# Reviewing a minibinder against Weissella hypoxanthine-guanine phosphoribosyltransferase

The starting design was a 78-residue helical minibinder, modelled against a helix and neighbouring loops of the purine salvage enzyme hypoxanthine-guanine phosphoribosyltransferase from Weissella. All structures and outcomes here came from computational prediction, and none was measured.

Target sequence: MKMTLERTVLSPSDIEEMVARVAEELRLTLAEVERPVFVGVMKGAYIWMADLLRALDRDVEMDYIDVSSYVGTASTGRITIQRDVHTDLKGRTVVLLDEVIDTGLTLRYLKDDFIQRGAKRVYVAVAVDKREHPTDGGIRPDFVGAKVPNEFLVGYGMDYEEHFRSLKAVRVLSTSD

Starting design: QKKSSKKSSLKDRLLEFLAKNREKIEKRFPNAAEAIESIIKRLKKSDDEKYIRRVSKILKRMPKRFDPALAEALKKLR

Here is the predicted structure of the unmutated complex.
């Protein structure tokens, strides 16, 4: 089996533009929030979070959560938390960051969990949104960098078996040829 | 002398800007509606120059490509 990087979906300049735009939207949305907490879903969110927070250009609290893949159905599924947040979320405005959303199952689980822990508000900000939005549980990202095709994507935090995660662009991965 | 109200020019300009443009901004950025309402309430109650200047900076950094008239209005906020 061959792994081939096909076409570029988002160039490095496309990514720079989407980061700036989402940062501008967040800056206005959070204008009266004194201590927002940004939580990255690792490892995929690492690059998105770093770019976004540097572009946001204000003092924030940062944390991350490291979780396993979601296993099971929407009603029976679970994740394993490998490293939980250390920040006390009670009364806080939280921005949950992930690099991609397609089904939204992990993000829904985490958003509900953070609300149950007493977060005042939980926003979801994703770098890319695939065509198929979540229909289960109604999770919708509040901020989206770019709408992208529902293909197998790598780069900008998205990996295949830990390959390609650090690519500067978002590209389609093919297993053909 | 009365026309030269010093501090009211920036605070009053911010409130006028928001009064004229609030609906347009909130349609473009619906997640910002609560923040805008809070800003208006605080500006009406406050003579805090640091806060007034911070609001000005936030509004001037707002994306303006979607509306050239908004971009021109933002230039008038010193």
């Amino acid at each position: 089996m061959k792994m081939t990087l096909e076409r570029t979906v988002l160039s490095p300049s496309d990514i720079e533009e989407m980061v700036a735009r989402v940062a501008e939207e967040l800056r206005l949305t959070l204008a009266e929030v004194e201590r927002p907490v940004f939580v990255g879903v690792m490892k995929g969110a690492y690059i998105w979070m770093a770019d976004l927070l540097r572009a946001l250009d204000r003092d924030v609290e940062m944390d991350y959560i490291d979780v396993s893949s979601y296993v099971g159905t929407a009603s029976t599924g679970r994740i394993t938390i490998q490293r939980d947040v250390h920040t006390d979320l009670k009364g806080r405005t939280v921005v949950l960051l992930d690099e991609v959303i397609d089904t939204g199952l992990t993000l829904r689980y985490l958003k509900d969990d953070f609300i149950q822990r007493g977060a005042k508000r939980v926003y979801v900000a994703v770098a890319v949104d695939k065509r198929e939005h979540p229909t289960d549980g109604g999770i919708r990202p509040d901020f989206v960098g770019a709408k992208v095709p529902n293909e197998f994507l790598v780069g900008y935090g998205m990996d295949y078996e830990e390959h390609f995660r650090s690519l500067k662009a978002v590209r389609v991965l093919s297993t053909s040829d | 002398q009365k026309k030269s109200s010093k501090k009211s020019s920036l605070k009053d300009r911010l409130l006028e800007f928001l009064a004229k443009n609030r609906e347009k901004i909130e349609k473009r950025f619906p997640n910002a509606a609560e923040a805008i309402e809070s800003i208006i309430k605080r500006l009406k109650k406050s003579d805090d120059e640091k806060y007034i200047r911070r609001v000005s900076k936030i509004l001037k950094r707002m994306p303006k490509r979607f509306d050239p008239a908004l971009a021109e209005a933002l230039k008038k906020l010193r």

The binder's Phe29, Ala32, Ile58 and Met62 gathered around target Leu28. Its Ser38, Ile39, Arg42 and Tyr51 met target Glu32, while Pro63 lay against target Glu24 and Arg61 against target Arg27. At the edge, binder Asn31 reached target Asp142 and Phe143, and binder Glu34 paired with target Arg121.

Each candidate was built on, and compared with, the working design, meaning the best so far. All mutations were in the binder.

## Asn31 to Gln, Arg54 to Gln, Pro63 to Tyr

Compared with the working design, these mutations produced far looser predicted binding. Asn31, in the second helix, had hydrogen-bonded to the backbone of target Asp142. Arg54 had grazed target Ala31, and the loop residue Pro63 had rested on target Glu24. The candidate could not be placed reliably on the target, so any of the three may have been responsible.

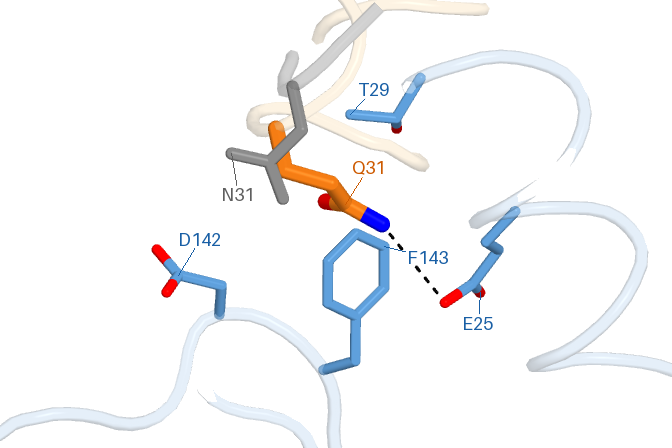
Asn31 to Gln near target Glu25, Thr29, Asp142 and Phe143, with the old side chain gray, the new one orange and target residues blue. Only one of the repeated predictions is pictured each time, with dashes for its possible hydrogen bonds; some don't hold up in repeat predictions, and the text doesn't count them.

## Arg61 to Thr, Met62 to Ile

Honestly, this mutant looked like an improvement in predicted affinity. Arg61, in the third helix, had formed a salt bridge with target Asp57 but also held its positive charge close to target Arg27. Threonine gave up the bridge and kept the packing on Arg27, plausibly relieving repulsion. Ile62 stayed against target Leu28 with a less flexible hydrophobic side chain, and binder Arg28 gained a salt bridge to target Glu25. Neither mutation was tested alone, and both entered the working design.

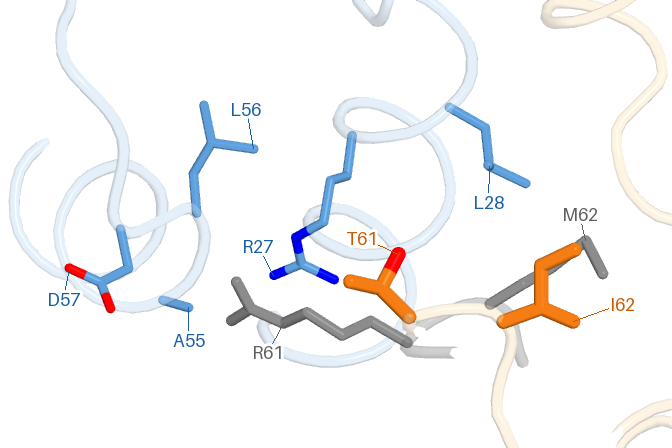
Arg61 to Thr and Met62 to Ile, with target Arg27, Leu28, Ala55, Leu56 and Asp57.

## Arg28 to Asp, Ala32 to Met

Predicted affinity fell sharply from that of the working design, and no dependable pose emerged. Aspartate put a negative charge where binder Arg28 had paired with target Glu25. Methionine added bulk where binder Ala32 had fitted against target Leu28. Repulsion and crowding were both plausible causes.

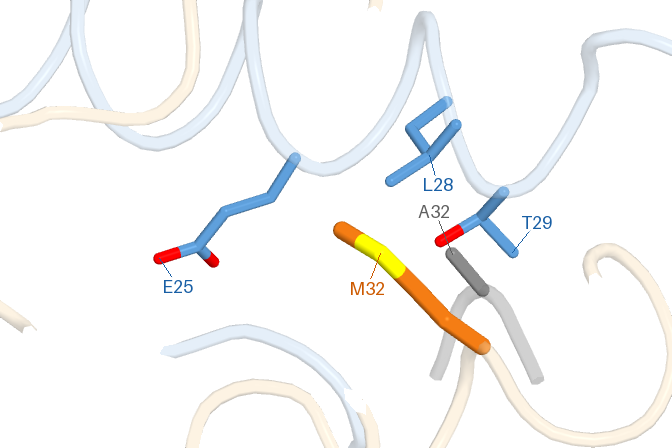
Ala32 to Met beside target Glu25, Leu28 and Thr29.

## Asn31 to Leu, Ser38 to Leu, Arg42 to Gly

Against the working design, these second-helix mutations gave much weaker modelled binding. Leu31 lay against target Asp142 and Phe143 but lacked asparagine's hydrogen bond. Leu38 touched target Glu32 without serine's hydrogen bond, and Gly42 gave up the salt bridge to that glutamate. New packing of binder Ala35 on target Thr29 apparently could not offset these polar losses.

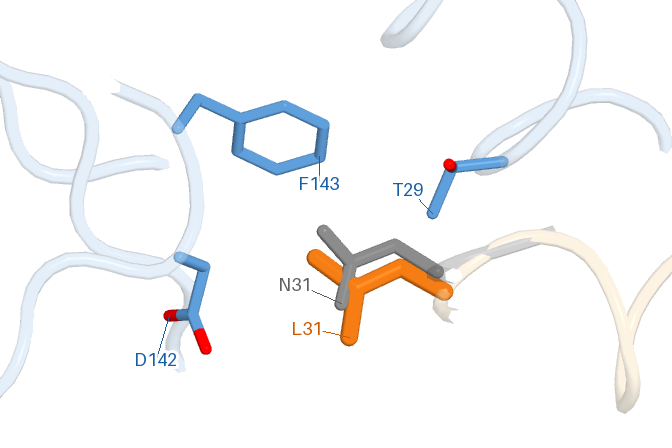
Asn31 to Leu with target Thr29, Asp142 and Phe143.

## Phe29 to Tyr, Ser38 to Gly

In the model, this pair looked like a step backward. Tyr29, in the loop before the second helix, kept phenylalanine's packing on target Glu25 and Leu28 and added a hydrogen bond to target Glu24. Binder Arg28 also switched from Glu25 to Glu24. Gly38, however, lost the hydrogen bond to target Glu32 and hardly reached it. That loss, or glycine's tendency to loosen helices, may have outweighed the new bond.

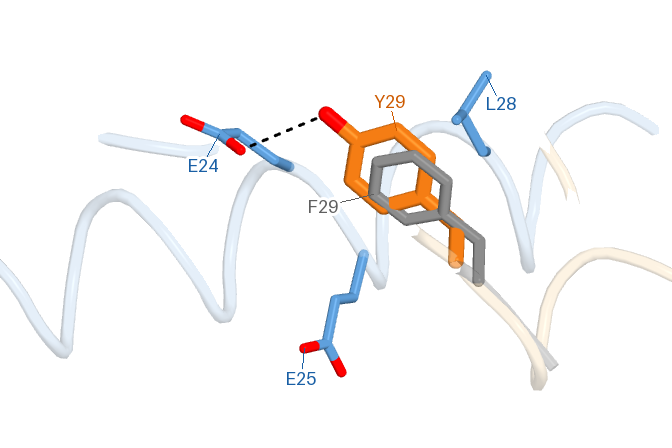
Phe29 to Tyr beside target Glu24, Glu25 and Leu28.

## Ala32 to Met, Arg65 to Lys

Computed affinity was greatly diminished, and the binding position became uncertain. Lysine kept the charge of the loop residue Arg65, which had paired with target Glu24 in the working design. Methionine again replaced the small side chain facing target Leu28. Its presence in both this candidate and an earlier one without a credible pose suggested a shortage of room.

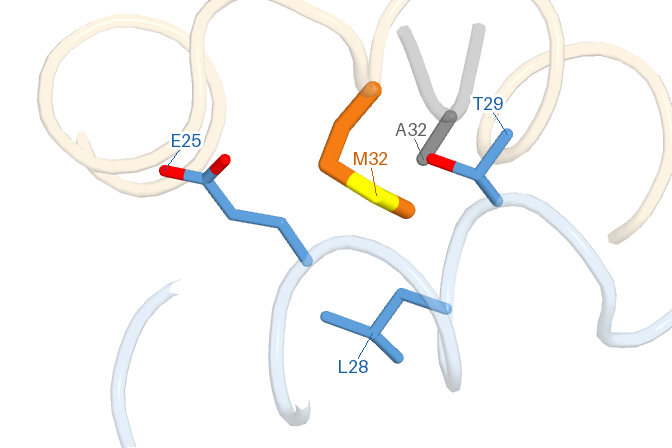
Ala32 to Met with target Glu25, Leu28 and Thr29.

## Tyr51 to Thr, Leu77 to Tyr

These mutations produced far looser predicted binding than the working design. From the third helix, Tyr51 had both packed on and hydrogen-bonded to target Glu32. Threonine also carries a hydroxyl, but made no lasting contact, presumably for lack of reach. Position 77 stayed clear of the target either way, though an effect on the fold remained possible.

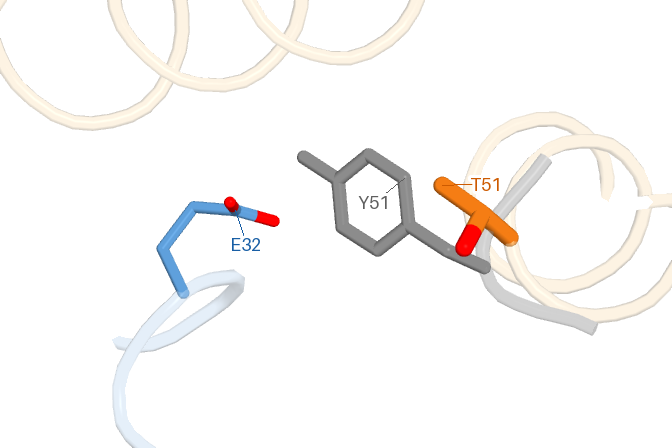
Tyr51 to Thr with target Glu32.

## Glu34 to Pro, Ser38 to Asp

Frankly, this mutant looked like a large setback in modelled affinity. Pro34 lost a faint contact with target Arg121, and Asp38 lost serine's hold on target Glu32. Binder Asn31 also left target Thr29. Proline may have distorted the second helix, while aspartate would be expected to repel the glutamate.

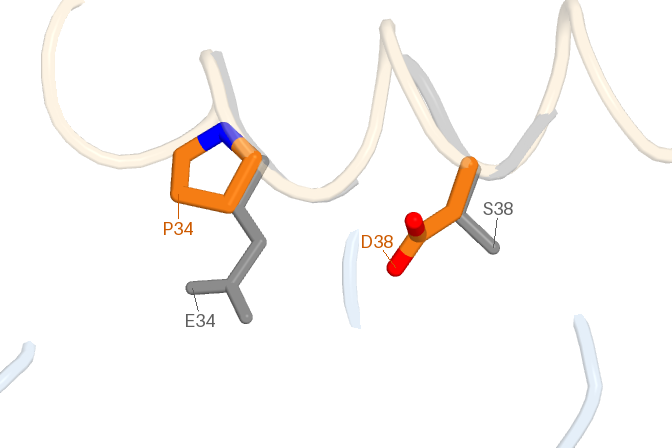
Ser38 to Asp and Glu34 to Pro, with the old binder laid onto the new pose and no target residue near enough to draw.

## Ala32 to Tyr, Ser38 to Arg, Thr61 to Asp

Expected affinity dropped steeply, with no trustworthy pose. On charge alone, Arg38 might have suited target Glu32, and Asp61 target Arg27. But the candidate also put a large ring in place of binder Ala32, beside target Leu28. The result fitted the idea of crowding there without isolating it.

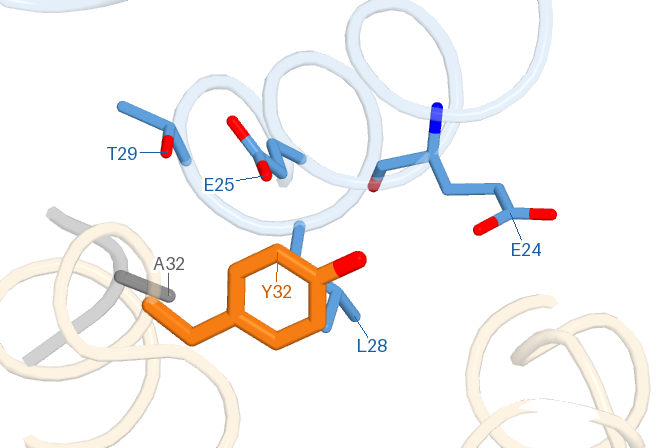
Ala32 to Tyr near target Glu24, Glu25, Leu28 and Thr29, with the variant laid onto the earlier design's pose.

## Leu18 to Ile, Ser38 to Ala, Tyr51 to Asp

Relative to the working design, this trio gave looser computed binding. Ala38 still touched target Glu32 but could not hydrogen-bond through its side chain, and Asp51 lost contact altogether. Position 18, in the first helix, stayed off the interface. Removing both hydroxyls from Glu32 was the likely cost, although the contacts did not explain why the drop was milder than with Thr51.

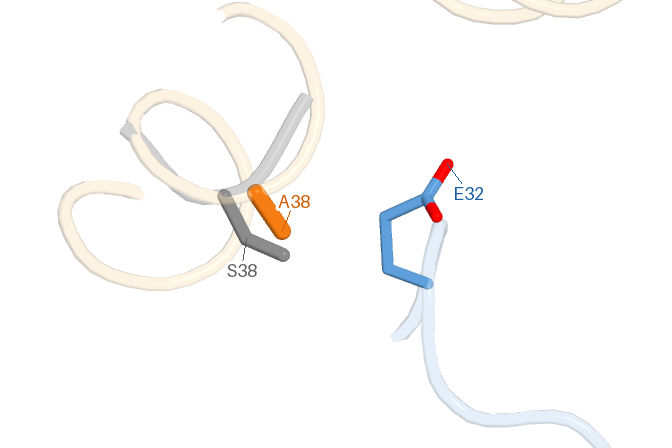
Ser38 to Ala with target Glu32.

## Tyr51 to Glu, Ile58 to Val, Arg65 to Tyr

This mutant looked like a long step backward in predicted affinity. Glu51 made no stable contact with the like-charged target Glu32. Val58 preserved the packing on target Ala31, but Tyr65 replaced the salt bridge to target Glu24 with glancing contacts there and at target Arg21. Binder Phe29 also left target Leu28, and binder Asn31 left target Thr29, suggesting a broadly loosened fit.

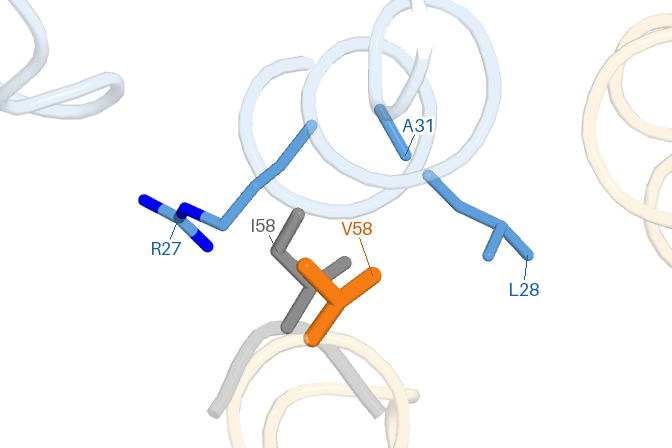
Ile58 to Val beside target Arg27, Leu28 and Ala31.

## Phe29 to Tyr, Ser38 to Ala

Modelled affinity was far below that of the working design, and the complex could not be predicted with confidence. Alanine removed the hydroxyl that had bonded to target Glu32, while tyrosine added one to the ring facing target Glu25 and Leu28. Each mutation had appeared before in a candidate that kept its pose, so the contacts left this severity unexplained.

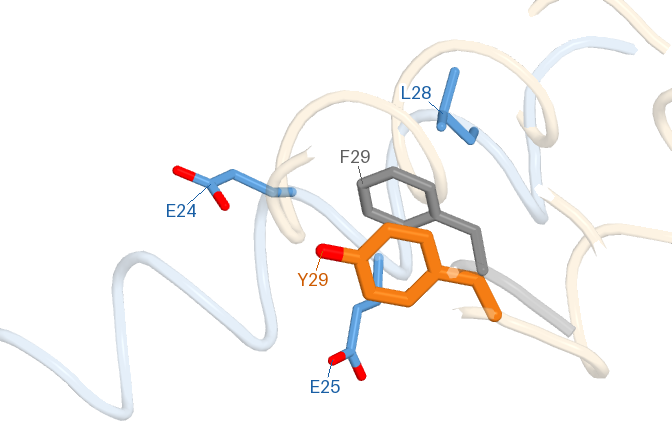
Phe29 to Tyr near target Glu24, Glu25 and Leu28, with the variant laid onto the earlier design's pose.

## Arg28 to Asn, Ser38 to Asn, Pro63 to Ala

Together, these mutations produced much looser predicted binding. Binder Asn28 lost the salt bridge to target Glu25, and Ala63 fell away from target Glu24. Asn38, though polar, touched target Glu32 without a hydrogen bond. Binder Ala35, Ile39 and Ile58 gained packing while Asn31 and Thr61 lost some, a rearrangement that apparently could not replace the polar pairings.

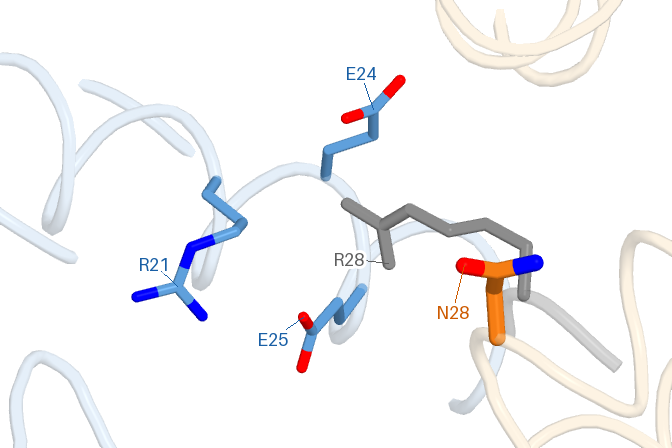
Arg28 to Asn with target Arg21, Glu24 and Glu25.

## Glu34 to Ser, Ile62 to Val, Arg65 to Met

In computed affinity, this mutant looked like a major step down. Ser34 no longer brushed target Arg121, and uncharged Met65 lost the bridge to target Glu24. Val62 stayed on target Leu28, where binder Ile58 joined it but binder Phe29 withdrew. Lost charge pairing and rearranged hydrophobic packing may both have contributed.

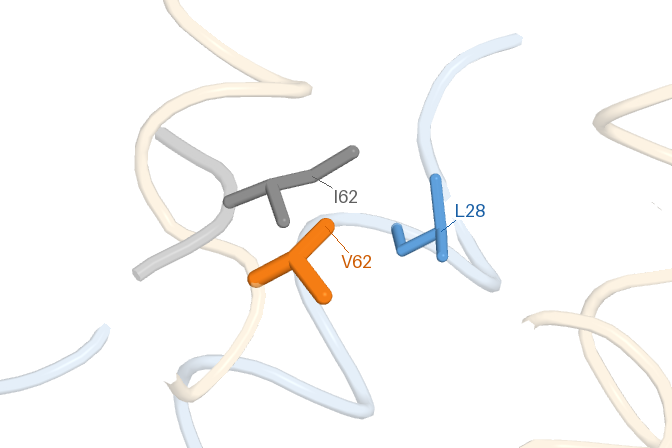
Ile62 to Val against target Leu28.

## Phe29 to Tyr, Asn31 to Ala, Asp47 to Ala

Predicted affinity improved over the working design. Tyr29 again hydrogen-bonded to target Glu24, and binder Arg28 again moved its salt bridge there. Binder Ala31 gave up the bond to target Asp142 but packed on target Glu25 and Phe143, and its backbone hydrogen-bonded to target Glu25 and Thr29. Binder Ala32 added a backbone bond to that threonine, and Ala35 packed against it.

A smaller residue at binder position 31 may have let the second helix settle closer, consistent with the poor showing of glutamine and leucine. Unlike in the earlier Tyr29 candidates, Ser38 remained, still bonded to target Glu32 though no longer packed on it. The loop position 47 made no contact. No mutation could be credited alone, and all three joined the working design.

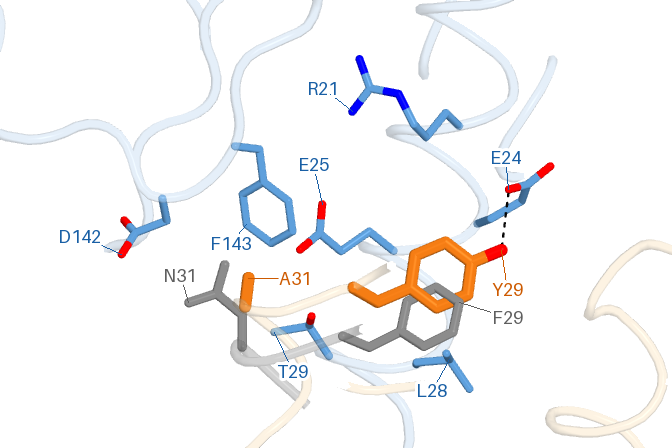
Asn31 to Ala and Phe29 to Tyr, with target Arg21, Glu24, Glu25, Leu28, Thr29, Asp142 and Phe143.

## Ala19 to Leu, Ser46 to Gly, Arg65 to Lys

Compared with the working design, these mutations produced roughly equivalent predicted binding and were not carried forward. Positions 19 and 46 stayed off the interface. Lys65 lost the salt bridge to target Glu24, while binder Ala32 gained packing on target Thr29. The bridge seemed dispensable here, perhaps because binder Arg28 and Tyr29 already engaged that glutamate.

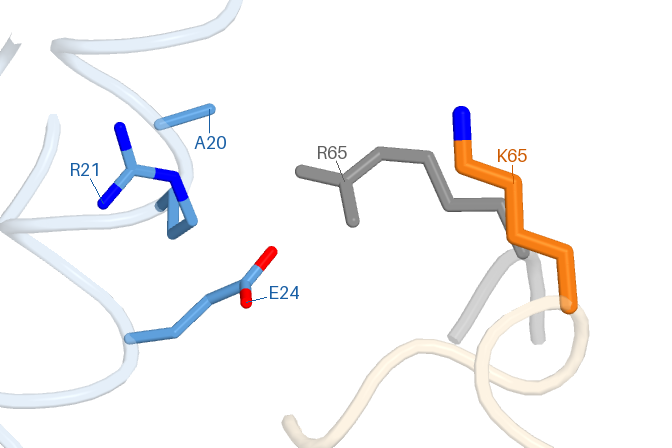
Arg65 to Lys near target Ala20, Arg21 and Glu24.

## Ile25 to Phe, Thr61 to Ser

Honestly, this mutant looked like a step backward in modelled affinity. Binder Phe25, in the first helix, only skimmed target Leu28, as isoleucine had. Ser61 kept threonine's hydrogen bond to target Arg27 but lost the packing, and binder Ile39 left target Glu32. Threonine's methyl group may have mattered, though the added ring could also have shifted the helices.

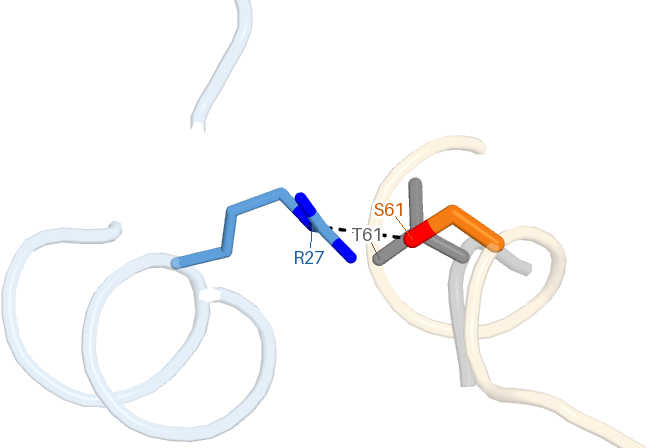
Thr61 to Ser with target Arg27.

## The final design and what the target wants

The best design carried Phe29 to Tyr, Asn31 to Ala, Asp47 to Ala, Arg61 to Thr and Met62 to Ile. Its predicted binding was far better than the start's, and its interface was modelled with confidence.

Final design: QKKSSKKSSLKDRLLEFLAKNREKIEKRYPAAAEAIESIIKRLKKSADEKYIRRVSKILKTIPKRFDPALAEALKKLR

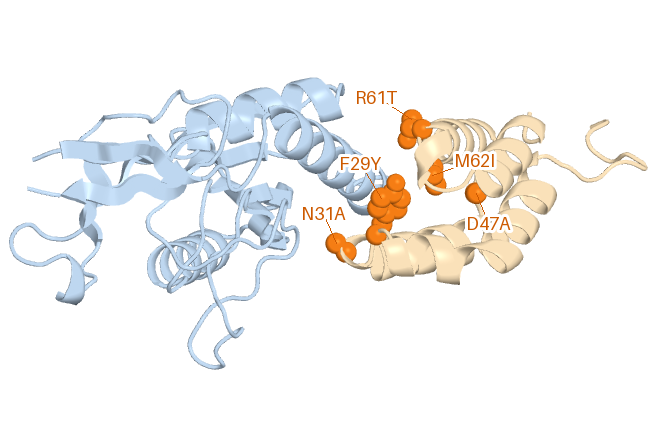
The whole final complex, with the target pale blue, the binder pale orange and side chains that differ from the start as orange spheres.

Every candidate combined mutations, so preferences at single positions remain inferences. The predictions favored hydrophobic cover for target Leu28 from binder Tyr29, Ala32, Ile58 and Ile62, with small residues at binder positions 31 and 32 letting the backbone approach target Glu25 and Thr29.

Around that core, they favored hydrogen-bond donors and positive charge facing the target's glutamates. Binder Ser38 and Tyr51 served target Glu32, and every candidate that replaced either fared worse. Binder Arg28 and Tyr29 served target Glu24, backed by Pro63 and the more expendable Arg65. Target Arg27 was best matched by neutral binder Thr61, offering both packing and a hydrogen bond, while binder Glu34 paired with target Arg121.

The predictions argued against bulk at binder positions 31 and 32, acidic residues facing the target's glutamates, proline or glycine within the second helix, and giving up either hydroxyl that met target Glu32.